The starting design is a 93-residue minibinder that lays two helices across its target, a bacterial nucleotidyltransferase substrate binding protein of the HI0074 family.

Target sequence: MRGKGVRWRQCFENFNKAYRMLMEAVEQYPALSTLEKEGMIQRFEYTFELAWKTLKDFLEAQGVDVPFPRDVLKTAYQYNLIDNGEIWLEMLESRNILAHTYNEERFYLAVEKIKNEFSPAITQTFRMLKEKYDE

Starting binder: SDARRRFDITKLFRILLFRMGDRAEAAGDREAYEQMSRFEDVFFALLQADDASDEERADILNRLYADMSEVLAEHPDEEDARILRALRRLLAQ

Predicted starting complex, target first:
Amino acid sequence: MRGKGVRWRQCFENFNKAYRMLMEAVEQYPALSTLEKEGMIQRFEYTFELAWKTLKDFLEAQGVDVPFPRDVLKTAYQYNLIDNGEIWLEMLESRNILAHTYNEERFYLAVEKIKNEFSPAITQTFRMLKEKYDE
Amino acid sequence: SDARRRFDITKLFRILLFRMGDRAEAAGDREAYEQMSRFEDVFFALLQADDASDEERADILNRLYADMSEVLAEHPDEEDARILRALRRLLAQ
């Protein structure tokens, strides 16, 4: 029904909404309760999924068909849509943190990683896609 | 609590979607991955729906559960079955 340029823009609107919710939690850290920290991790997992899906839809609108997330990230790096390919692949490998976080040390490390490494990487790509969205 | 219940429902759906996607990617199965992605789109749209009633949310989640269960039954897996049982219990509350 809709063209591919419309599809990635709609996905970006969802990514934007998720991104803002994630950054709200990141900005309040460390003043978050335990449940709120779990919520921050869940917001990260959701935001990451929307980020790479927006990248996929953007590439598809450019005529580049890549169905799987690792290929999307590699291609997005080649197109300068992401700066730090290593961090993005790390996010992908970490994409289900809550299913595998069973102790306080791992929980704390995950929250720290999201705040200090993952959210800045997502922010860079958000800004790049926002520029494209506004064109 | 209701907040914990909603969080746990979200977590369990995400785990199932991740497992479906991971298996499809490992197999190079584009059709299976796109099917998982369609479930994921419904799930994420619900998470962002500010104006849906509790009844509407429950209805959509139950339909999503049923559709995913049917697909997962094509290749039975013990861990998927455990997750589906836990999810059914939470949705029934």
């Amino acid at each position: 029904m809709r063209g591919k340029g419309v599809r990635w823009r709609q996905c970006f609107e969802n990514f934007n909404k998720a991104y803002r919710m994630l950054m709200e939690a990141v900005e309040q850290y460390p003043a978050l309760s335990t449940l709120e920290k779990e919520g921050m991790i869940q917001r990260f997992e959701y935001t990451f999924e929307l980020a790479w899906k927006t990248l996929k839809d953007f590439l598809e609108a450019q005529g580049v068909d890549v169905p799987f997330p690792r290929d999307v990230l590699k291609t997005a790096y080649q197109y300068n849509l992401i700066d730090n390919g290593e961090i993005w692949l790390e996010m992908l490998e970490s994409r289900n943190i809550l299913a595998h976080t069973y102790n306080e040390e791992r929980f704390y490390l995950a929250v720290e990683k999201i705040k200090n490494e993952f959210s800045p990487a997502i922010t860079q790509t958000f800004r790049m896609l926002k520029e494209k969205y506004d064109e | 609590s209701d907040a914990r219940r909603r969080f746990d429902i979200t977590k369990l759906f995400r785990i199932l979607l991740f497992r479906m996607g991971d298996r499809a990617e490992a197999a190079g199965d584009r059709e299976a991955y796109e099917q998982m992605s369609r479930f994921e789109d419904v799930f994420f749209a619900l998470l962002q729906a500010d104006d849906a009633s509790d009844e509407e949310r429950a209805d959509i989640l139950n339909r999503l559960y049923a559709d995913m269960s049917e697909v997962l039954a094509e290749h039975p897996d013990e861990e998927d079955a455990r997750i589906l049982r836990a999810l059914r219990r939470l949705l029934a509350q």

Every structure and binding verdict here comes from computation, not experiment. Binder helix 1 runs from target Glu38 and Gln42, past Asn96, to Arg70. Helix 2 returns from the target's Asp65 loop, past Lys53, to Tyr46 and Asn14. Each variant alters the parent sequence, the best binder so far.

## Asp41→Glu, Leu47→Met

Asp41 pairs with target Lys53, and Leu47 rests against target Tyr46. Does a variant with Asp41→Glu and Leu47→Met at least equal the parent sequence? Yes, it is predicted to match it, so the parent stays. Glu41 pairs with target Arg7 instead, while Met47 still meets target Tyr46, suggesting an even exchange.

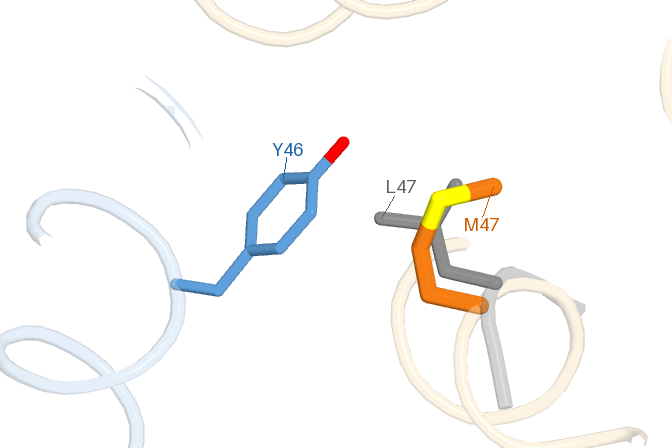
Leu47→Met beside target Tyr46, with the old side chain gray, the new orange and the target blue. The close-ups each come from a single predicted structure, whose polar contacts are dashed; the discussion ignores those that don't recur across predictions.

## Phe7→Tyr, Glu25→Phe, Arg30→His

Phe7 touches target Glu38, Gln42 and Leu98, while binder Glu25 and Arg30 pair with target Arg70 and Asp65. Would Phe7→Tyr, Glu25→Phe and Arg30→His improve the binder? Probably not; the prediction is far worse. No reliable placement emerges, so contacts cannot explain it, though removing two paired charges may contribute.

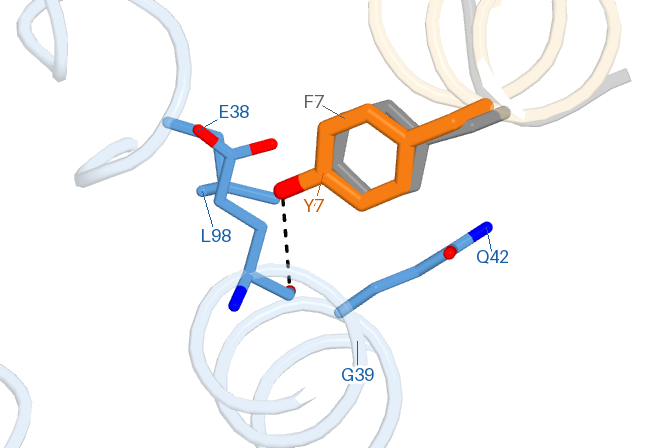
Phe7→Tyr with target Glu38, Gln42 and Leu98.

## Arg30→His

Arg30 also leans on target Pro67. Does Arg30→His alone favor or disfavor binding? It disfavors predicted binding. His30 keeps that contact but loses the salt bridge to target Asp65, probably because histidine is shorter and mostly uncharged.

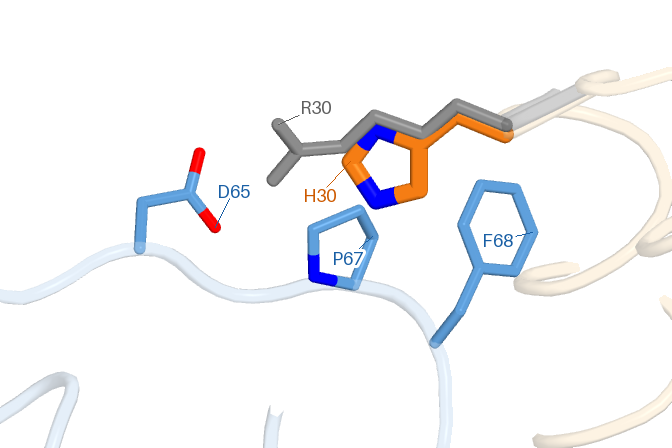
Arg30→His with target Asp65, Pro67 and Phe68.

## Phe43→Leu

Phe43 has no consistent contact with the target. Does Phe43→Leu leave binding unchanged? Yes, computed binding is about the same, and the parent sequence stays. Leu43 finds no partner either, which likely explains the indifference.

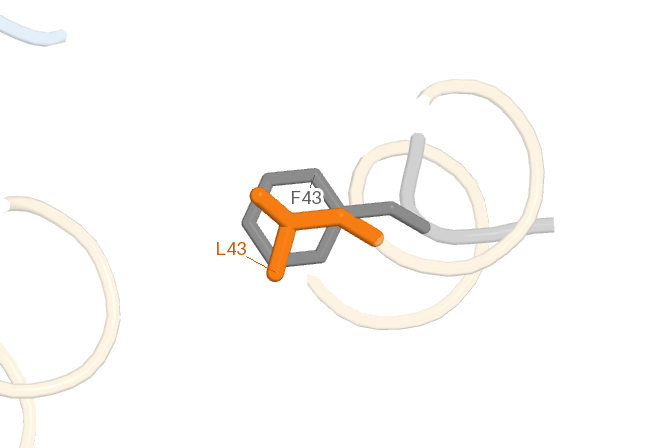
Phe43→Leu, with no target residue near enough to draw.

## Phe7→Leu, Thr10→Asn

Phe7 and Thr10 both press against target Gln42. Do Phe7→Leu and Thr10→Asn clear the bar set by the parent sequence? Yes, they are predicted to surpass it, and both are carried forward.

Leu7 meets target Leu35 and keeps the backbone hydrogen bond to target Gln42, while Asn10 only grazes the surface. Binder Ser37 gains a hydrogen bond to target Lys53, although salt bridges to target Arg70 and Arg95 disappear. Pairing two hydrophobic leucines may help, but neither substitution is tested alone.

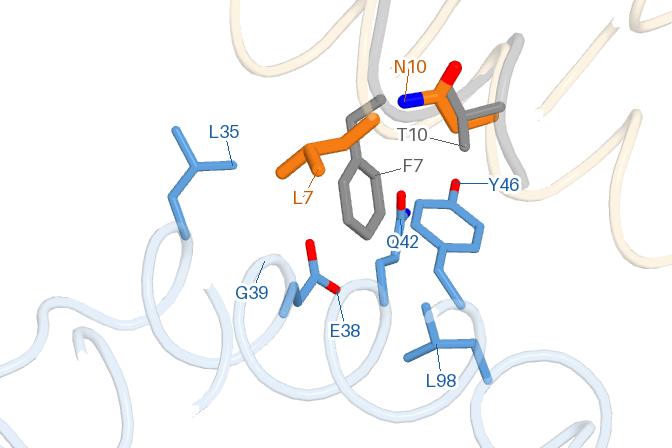
Phe7→Leu and Thr10→Asn with target Leu35, Gln42 and Tyr46.

## Arg4→Met

Arg4 lies against target Leu35 and pairs with target Glu38. Would Arg4→Met make the binder better? Probably not; it looks far worse in the model. Met4 keeps the packing but cannot form the salt bridge. That charge pair seems important, since the decline comes even though binder Glu25 regains its bridge to target Arg70.

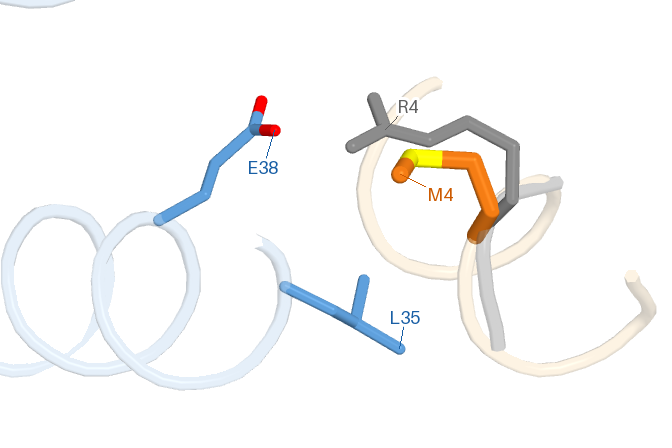
Arg4→Met with target Leu35 and Glu38.

## Leu7→Met, Tyr33→Lys, Glu40→Met

Leu7 touches target Leu35 and Gln42; Tyr33 covers target Trp52, Phe68 and Pro69; Glu40 pairs with target Lys53. Do Leu7→Met, Tyr33→Lys and Glu40→Met help or hinder? They strongly disfavor modelled binding. The binder sits differently, with Lys33 bridging to target Asp65 and Met40 against target Trp52. The altered charges may encourage this shift.

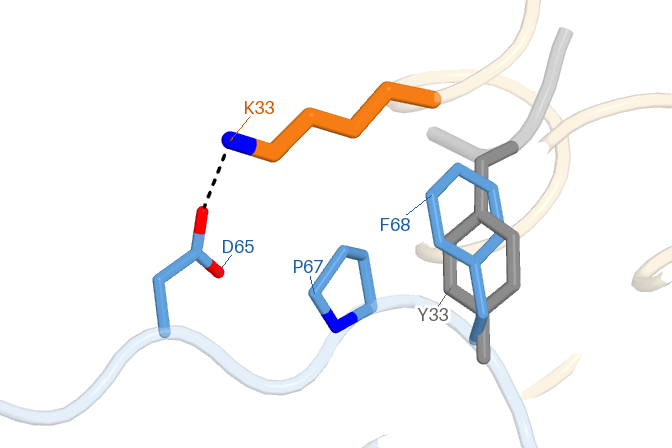
Tyr33→Lys with target Asp65, Pro67 and Phe68, the old binder overlaid on the new pose.

## Leu7→Asn, Arg30→Asn

Leu7 meets target Leu35, and Arg30 pairs with target Asp65. Do Leu7→Asn and Arg30→Asn leave binding unchanged? No, predicted binding drops sharply. Asn7 hydrogen-bonds to target Glu38, but Asn30 merely brushes the target loop. As with histidine there, the missing salt bridge is a plausible contributor.

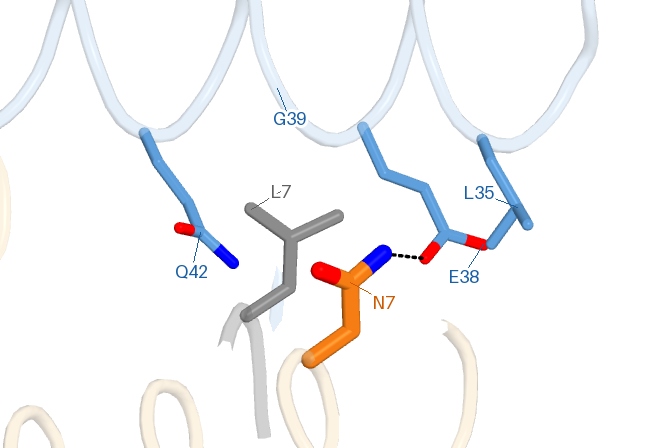
Leu7→Asn with target Leu35, Glu38 and Gln42.

## Leu7→Met, Phe18→Ala, Ser37→Glu

Leu7 contacts target Gln42, Phe18 covers target Arg95 and Asn96, and Ser37 hydrogen-bonds to target Lys53. Can Leu7→Met, Phe18→Ala and Ser37→Glu match the parent sequence? No, the variant is predicted to fall far short. Met7 keeps leucine's contacts and Glu37 pairs with target Lys56, but Ala18 hardly reaches target Asn96. Lost coverage there may be part of the cost.

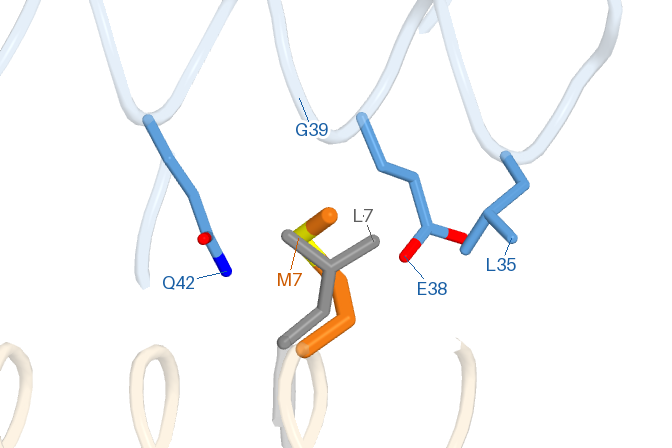
Leu7→Met with target Leu35, Gly39 and Gln42.

## Phe18→Asn

Phe18 holds its ring against target Arg95 and Asn96. Would Phe18→Asn improve the binder? Probably, yes; predicted binding rises, and Asn18 joins the parent sequence.

The new amide both touches and hydrogen-bonds to target Asn96, and binder Asp22 recovers its salt bridge with target Arg95. This polar patch apparently prefers a hydrogen-bonding partner to a hydrophobic ring, which covers polar atoms without satisfying them.

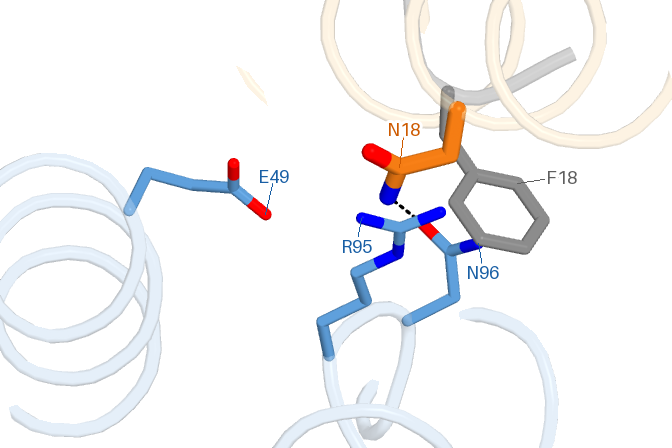
Phe18→Asn with target Glu49, Arg95 and Asn96.

## Lys11→Leu, Tyr33→Leu, Phe44→Gln

Lys11 rests on target Leu98, Tyr33 on target Trp52 and Phe68, and Phe44 on target Tyr46, Glu49 and Leu50. Do Lys11→Leu, Tyr33→Leu and Phe44→Gln favor or disfavor binding? They are predicted to disfavor it heavily. Losing two aromatic rings could matter, but there is no dependable pose from which to read a cause.

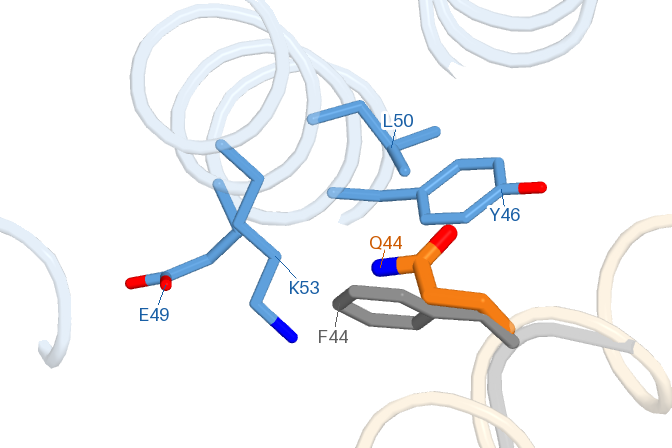
Phe44→Gln with target Tyr46, Glu49 and Leu50, the variant overlaid on the earlier pose.

## Lys11→Pro, Tyr33→His, Asp41→Gly

Lys11 touches target Leu98, Tyr33 reaches target Trp52, and Asp41 pairs with target Lys53. Is binding the same after Lys11→Pro, Tyr33→His and Asp41→Gly? No, computed binding falls steeply. His33 misses target Trp52, Gly41 has no steady partner, and binder Leu7 releases target Gln42. Proline and glycine both tend to destabilize helices, which may compound these losses.

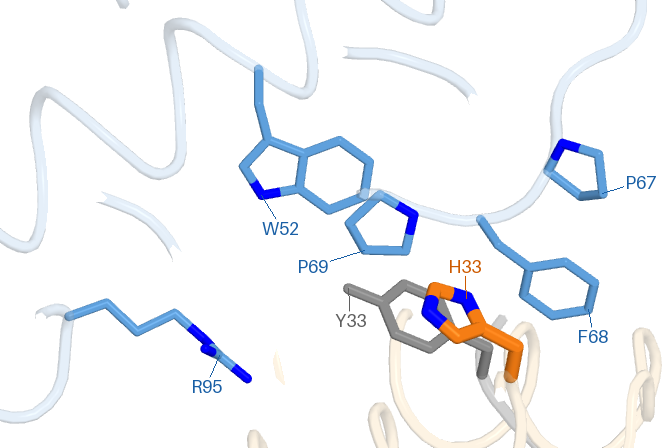
Tyr33→His with target Trp52, Phe68 and Pro69.

## Ala24→Phe, Glu25→Ser, Tyr33→Asp

Ala24 skims target Phe68, while binder Glu25 and Tyr33 both contact target Phe68 and Pro69. Do Ala24→Phe, Glu25→Ser and Tyr33→Asp keep pace with the parent sequence? No, the prediction falls far short. None of the new residues holds a target contact, and binder Arg30 loses target Asp65. This end of the binder seems to let go of the loop.

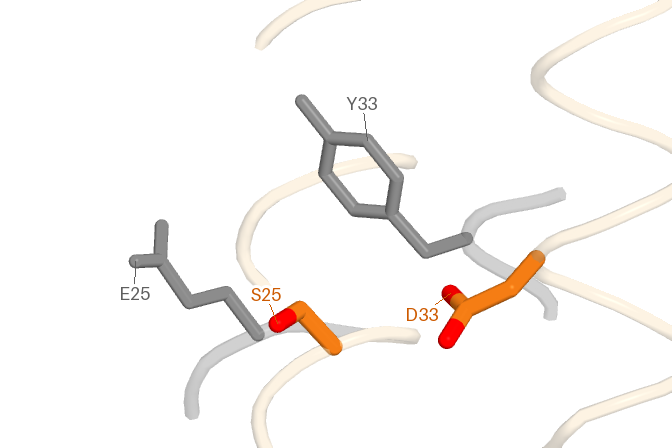
Tyr33→Asp and Glu25→Ser, the old binder overlaid on the new pose, with no target residue near enough to draw.

## Arg30→Leu, Ser37→Arg

Arg30 pairs with target Asp65, and Ser37 hydrogen-bonds to target Lys53. Would Arg30→Leu and Ser37→Arg be an improvement? Probably not; modelled binding looks far worse. Leu30 scarcely meets the loop, and Arg37 puts positive charge beside target Lys53. A lost attraction and an added repulsion probably combine.

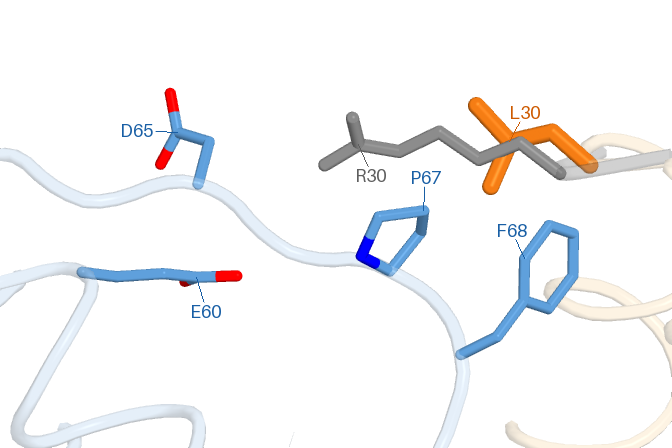
Arg30→Leu with target Asp65, Pro67 and Phe68.

## Leu7→Ile, Lys11→Met, Ser37→Val

Leu7 touches target Leu35 and Gln42, Lys11 meets target Leu98, and Ser37 bonds to target Lys53. Which way do Leu7→Ile, Lys11→Met and Ser37→Val push binding? They strongly disfavor it in the prediction. Ile7 and Met11 retain their partners, while Val37 lacks serine's hydrogen-bonding hydroxyl. These modest contact changes do not fully explain so large a decline.

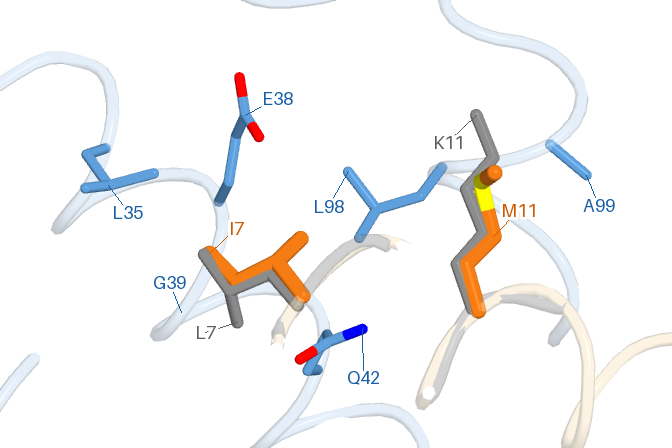
Leu7→Ile and Lys11→Met with target Leu35, Gln42 and Leu98.

## Leu7→Phe, Tyr33→Gln, Gln48→Phe

Leu7 contacts target Leu35 and Gln42; Tyr33 covers target Trp52, Phe68 and Pro69; Gln48 hydrogen-bonds to target Tyr46 and the backbone of target Asn14. Do Leu7→Phe, Tyr33→Gln and Gln48→Phe leave binding unchanged? No, predicted binding goes up, and all three enter the parent sequence.

Phe7 returns to target Glu38 and Gln42, and binder Gln33 keeps only target Phe68. Phe48 settles against target Asn14, Lys17, Ala18 and Leu50, while binder Arg14 and Phe43 now reach target Tyr46. Added hydrophobic packing may outweigh the lost hydrogen bonds, though the credit belongs to the combination.

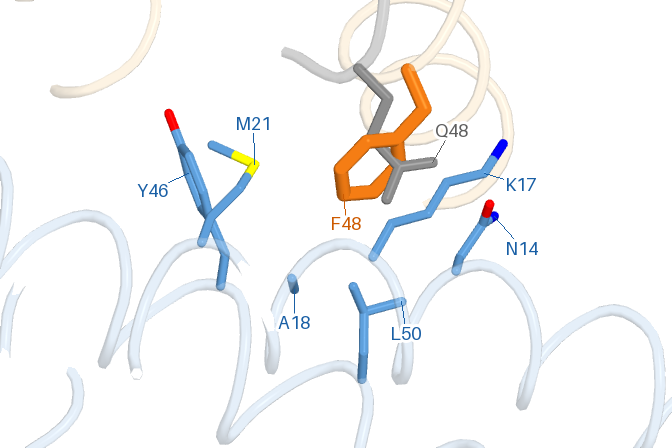
Gln48→Phe with target Asn14, Lys17, Ala18 and Leu50.

## Glu25→Asn

Glu25 lies along target Phe68 and Pro69 and engages both the backbone and the charge of target Arg70. Is Glu25→Asn at least as good as the parent sequence? No, it is predicted to fall far short. Asn25 touches only target Pro69. The shorter, neutral side chain probably lacks both the reach and the charge this site favors.

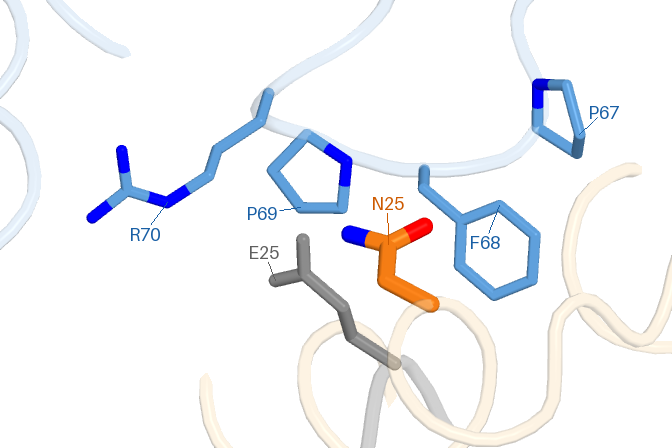
Glu25→Asn with target Phe68, Pro69 and Arg70.

## Ala24→Trp, Phe48→Thr

Ala24 grazes target Phe68, and Phe48 spans target Asn14, Lys17, Ala18 and Leu50. Would Ala24→Trp and Phe48→Thr make the binder better? Probably not; computed binding looks far worse. Trp24 adds little contact. Thr48 hydrogen-bonds to target Asn14 but gives up target Ala18 and Leu50, again suggesting that nonpolar coverage matters here.

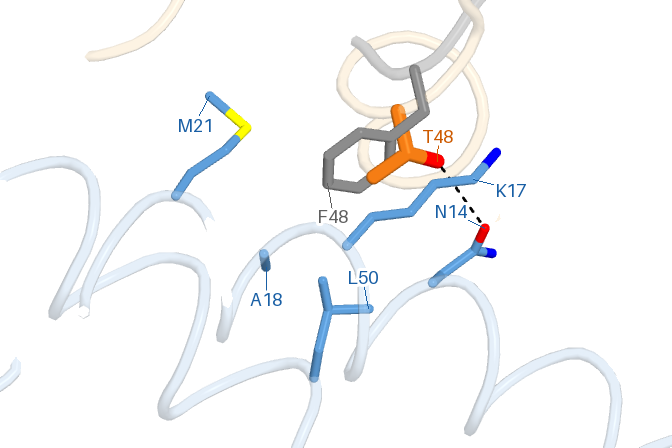
Phe48→Thr with target Asn14, Lys17, Ala18 and Leu50.

## What does this target want?

The best design carries Thr10→Asn, Phe18→Asn, Tyr33→Gln and Gln48→Phe, with Phe7 restored. It is predicted to bind far better than the start, through a confidently modelled interface.

Final binder: SDARRRFDINKLFRILLNRMGDRAEAAGDREAQEQMSRFEDVFFALLFADDASDEERADILNRLYADMSEVLAEHPDEEDARILRALRRLLAQ

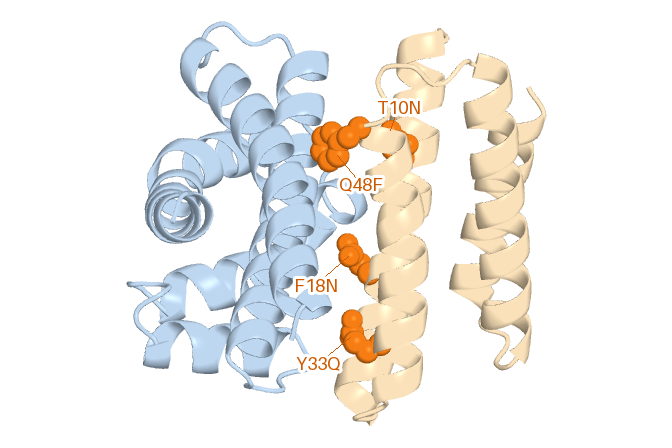
The final complex, target pale blue and binder pale orange, with side chains that differ from the start as orange spheres.

The predictions favor long, complementary charges at the ends of the interface: binder Arg4 for target Glu38, Glu25 for target Arg70, and Arg30 for target Asp65. They also prefer asparagine to phenylalanine at binder position 18, facing target Asn96. Single substitutions support each of these choices.

Combined substitutions give less direct support to aromatic binder residues at 44 and 48, around target Leu50, and to a small hydrogen-bonding serine at 37. Binder position 7 accommodates phenylalanine or leucine against target Gln42, and position 33 accommodates tyrosine or glutamine against target Phe68.

The predictions argue against shortening or neutralizing the charged anchors and, more tentatively, against placing positive charge beside target Lys53 or putting proline or glycine within the contacting helices.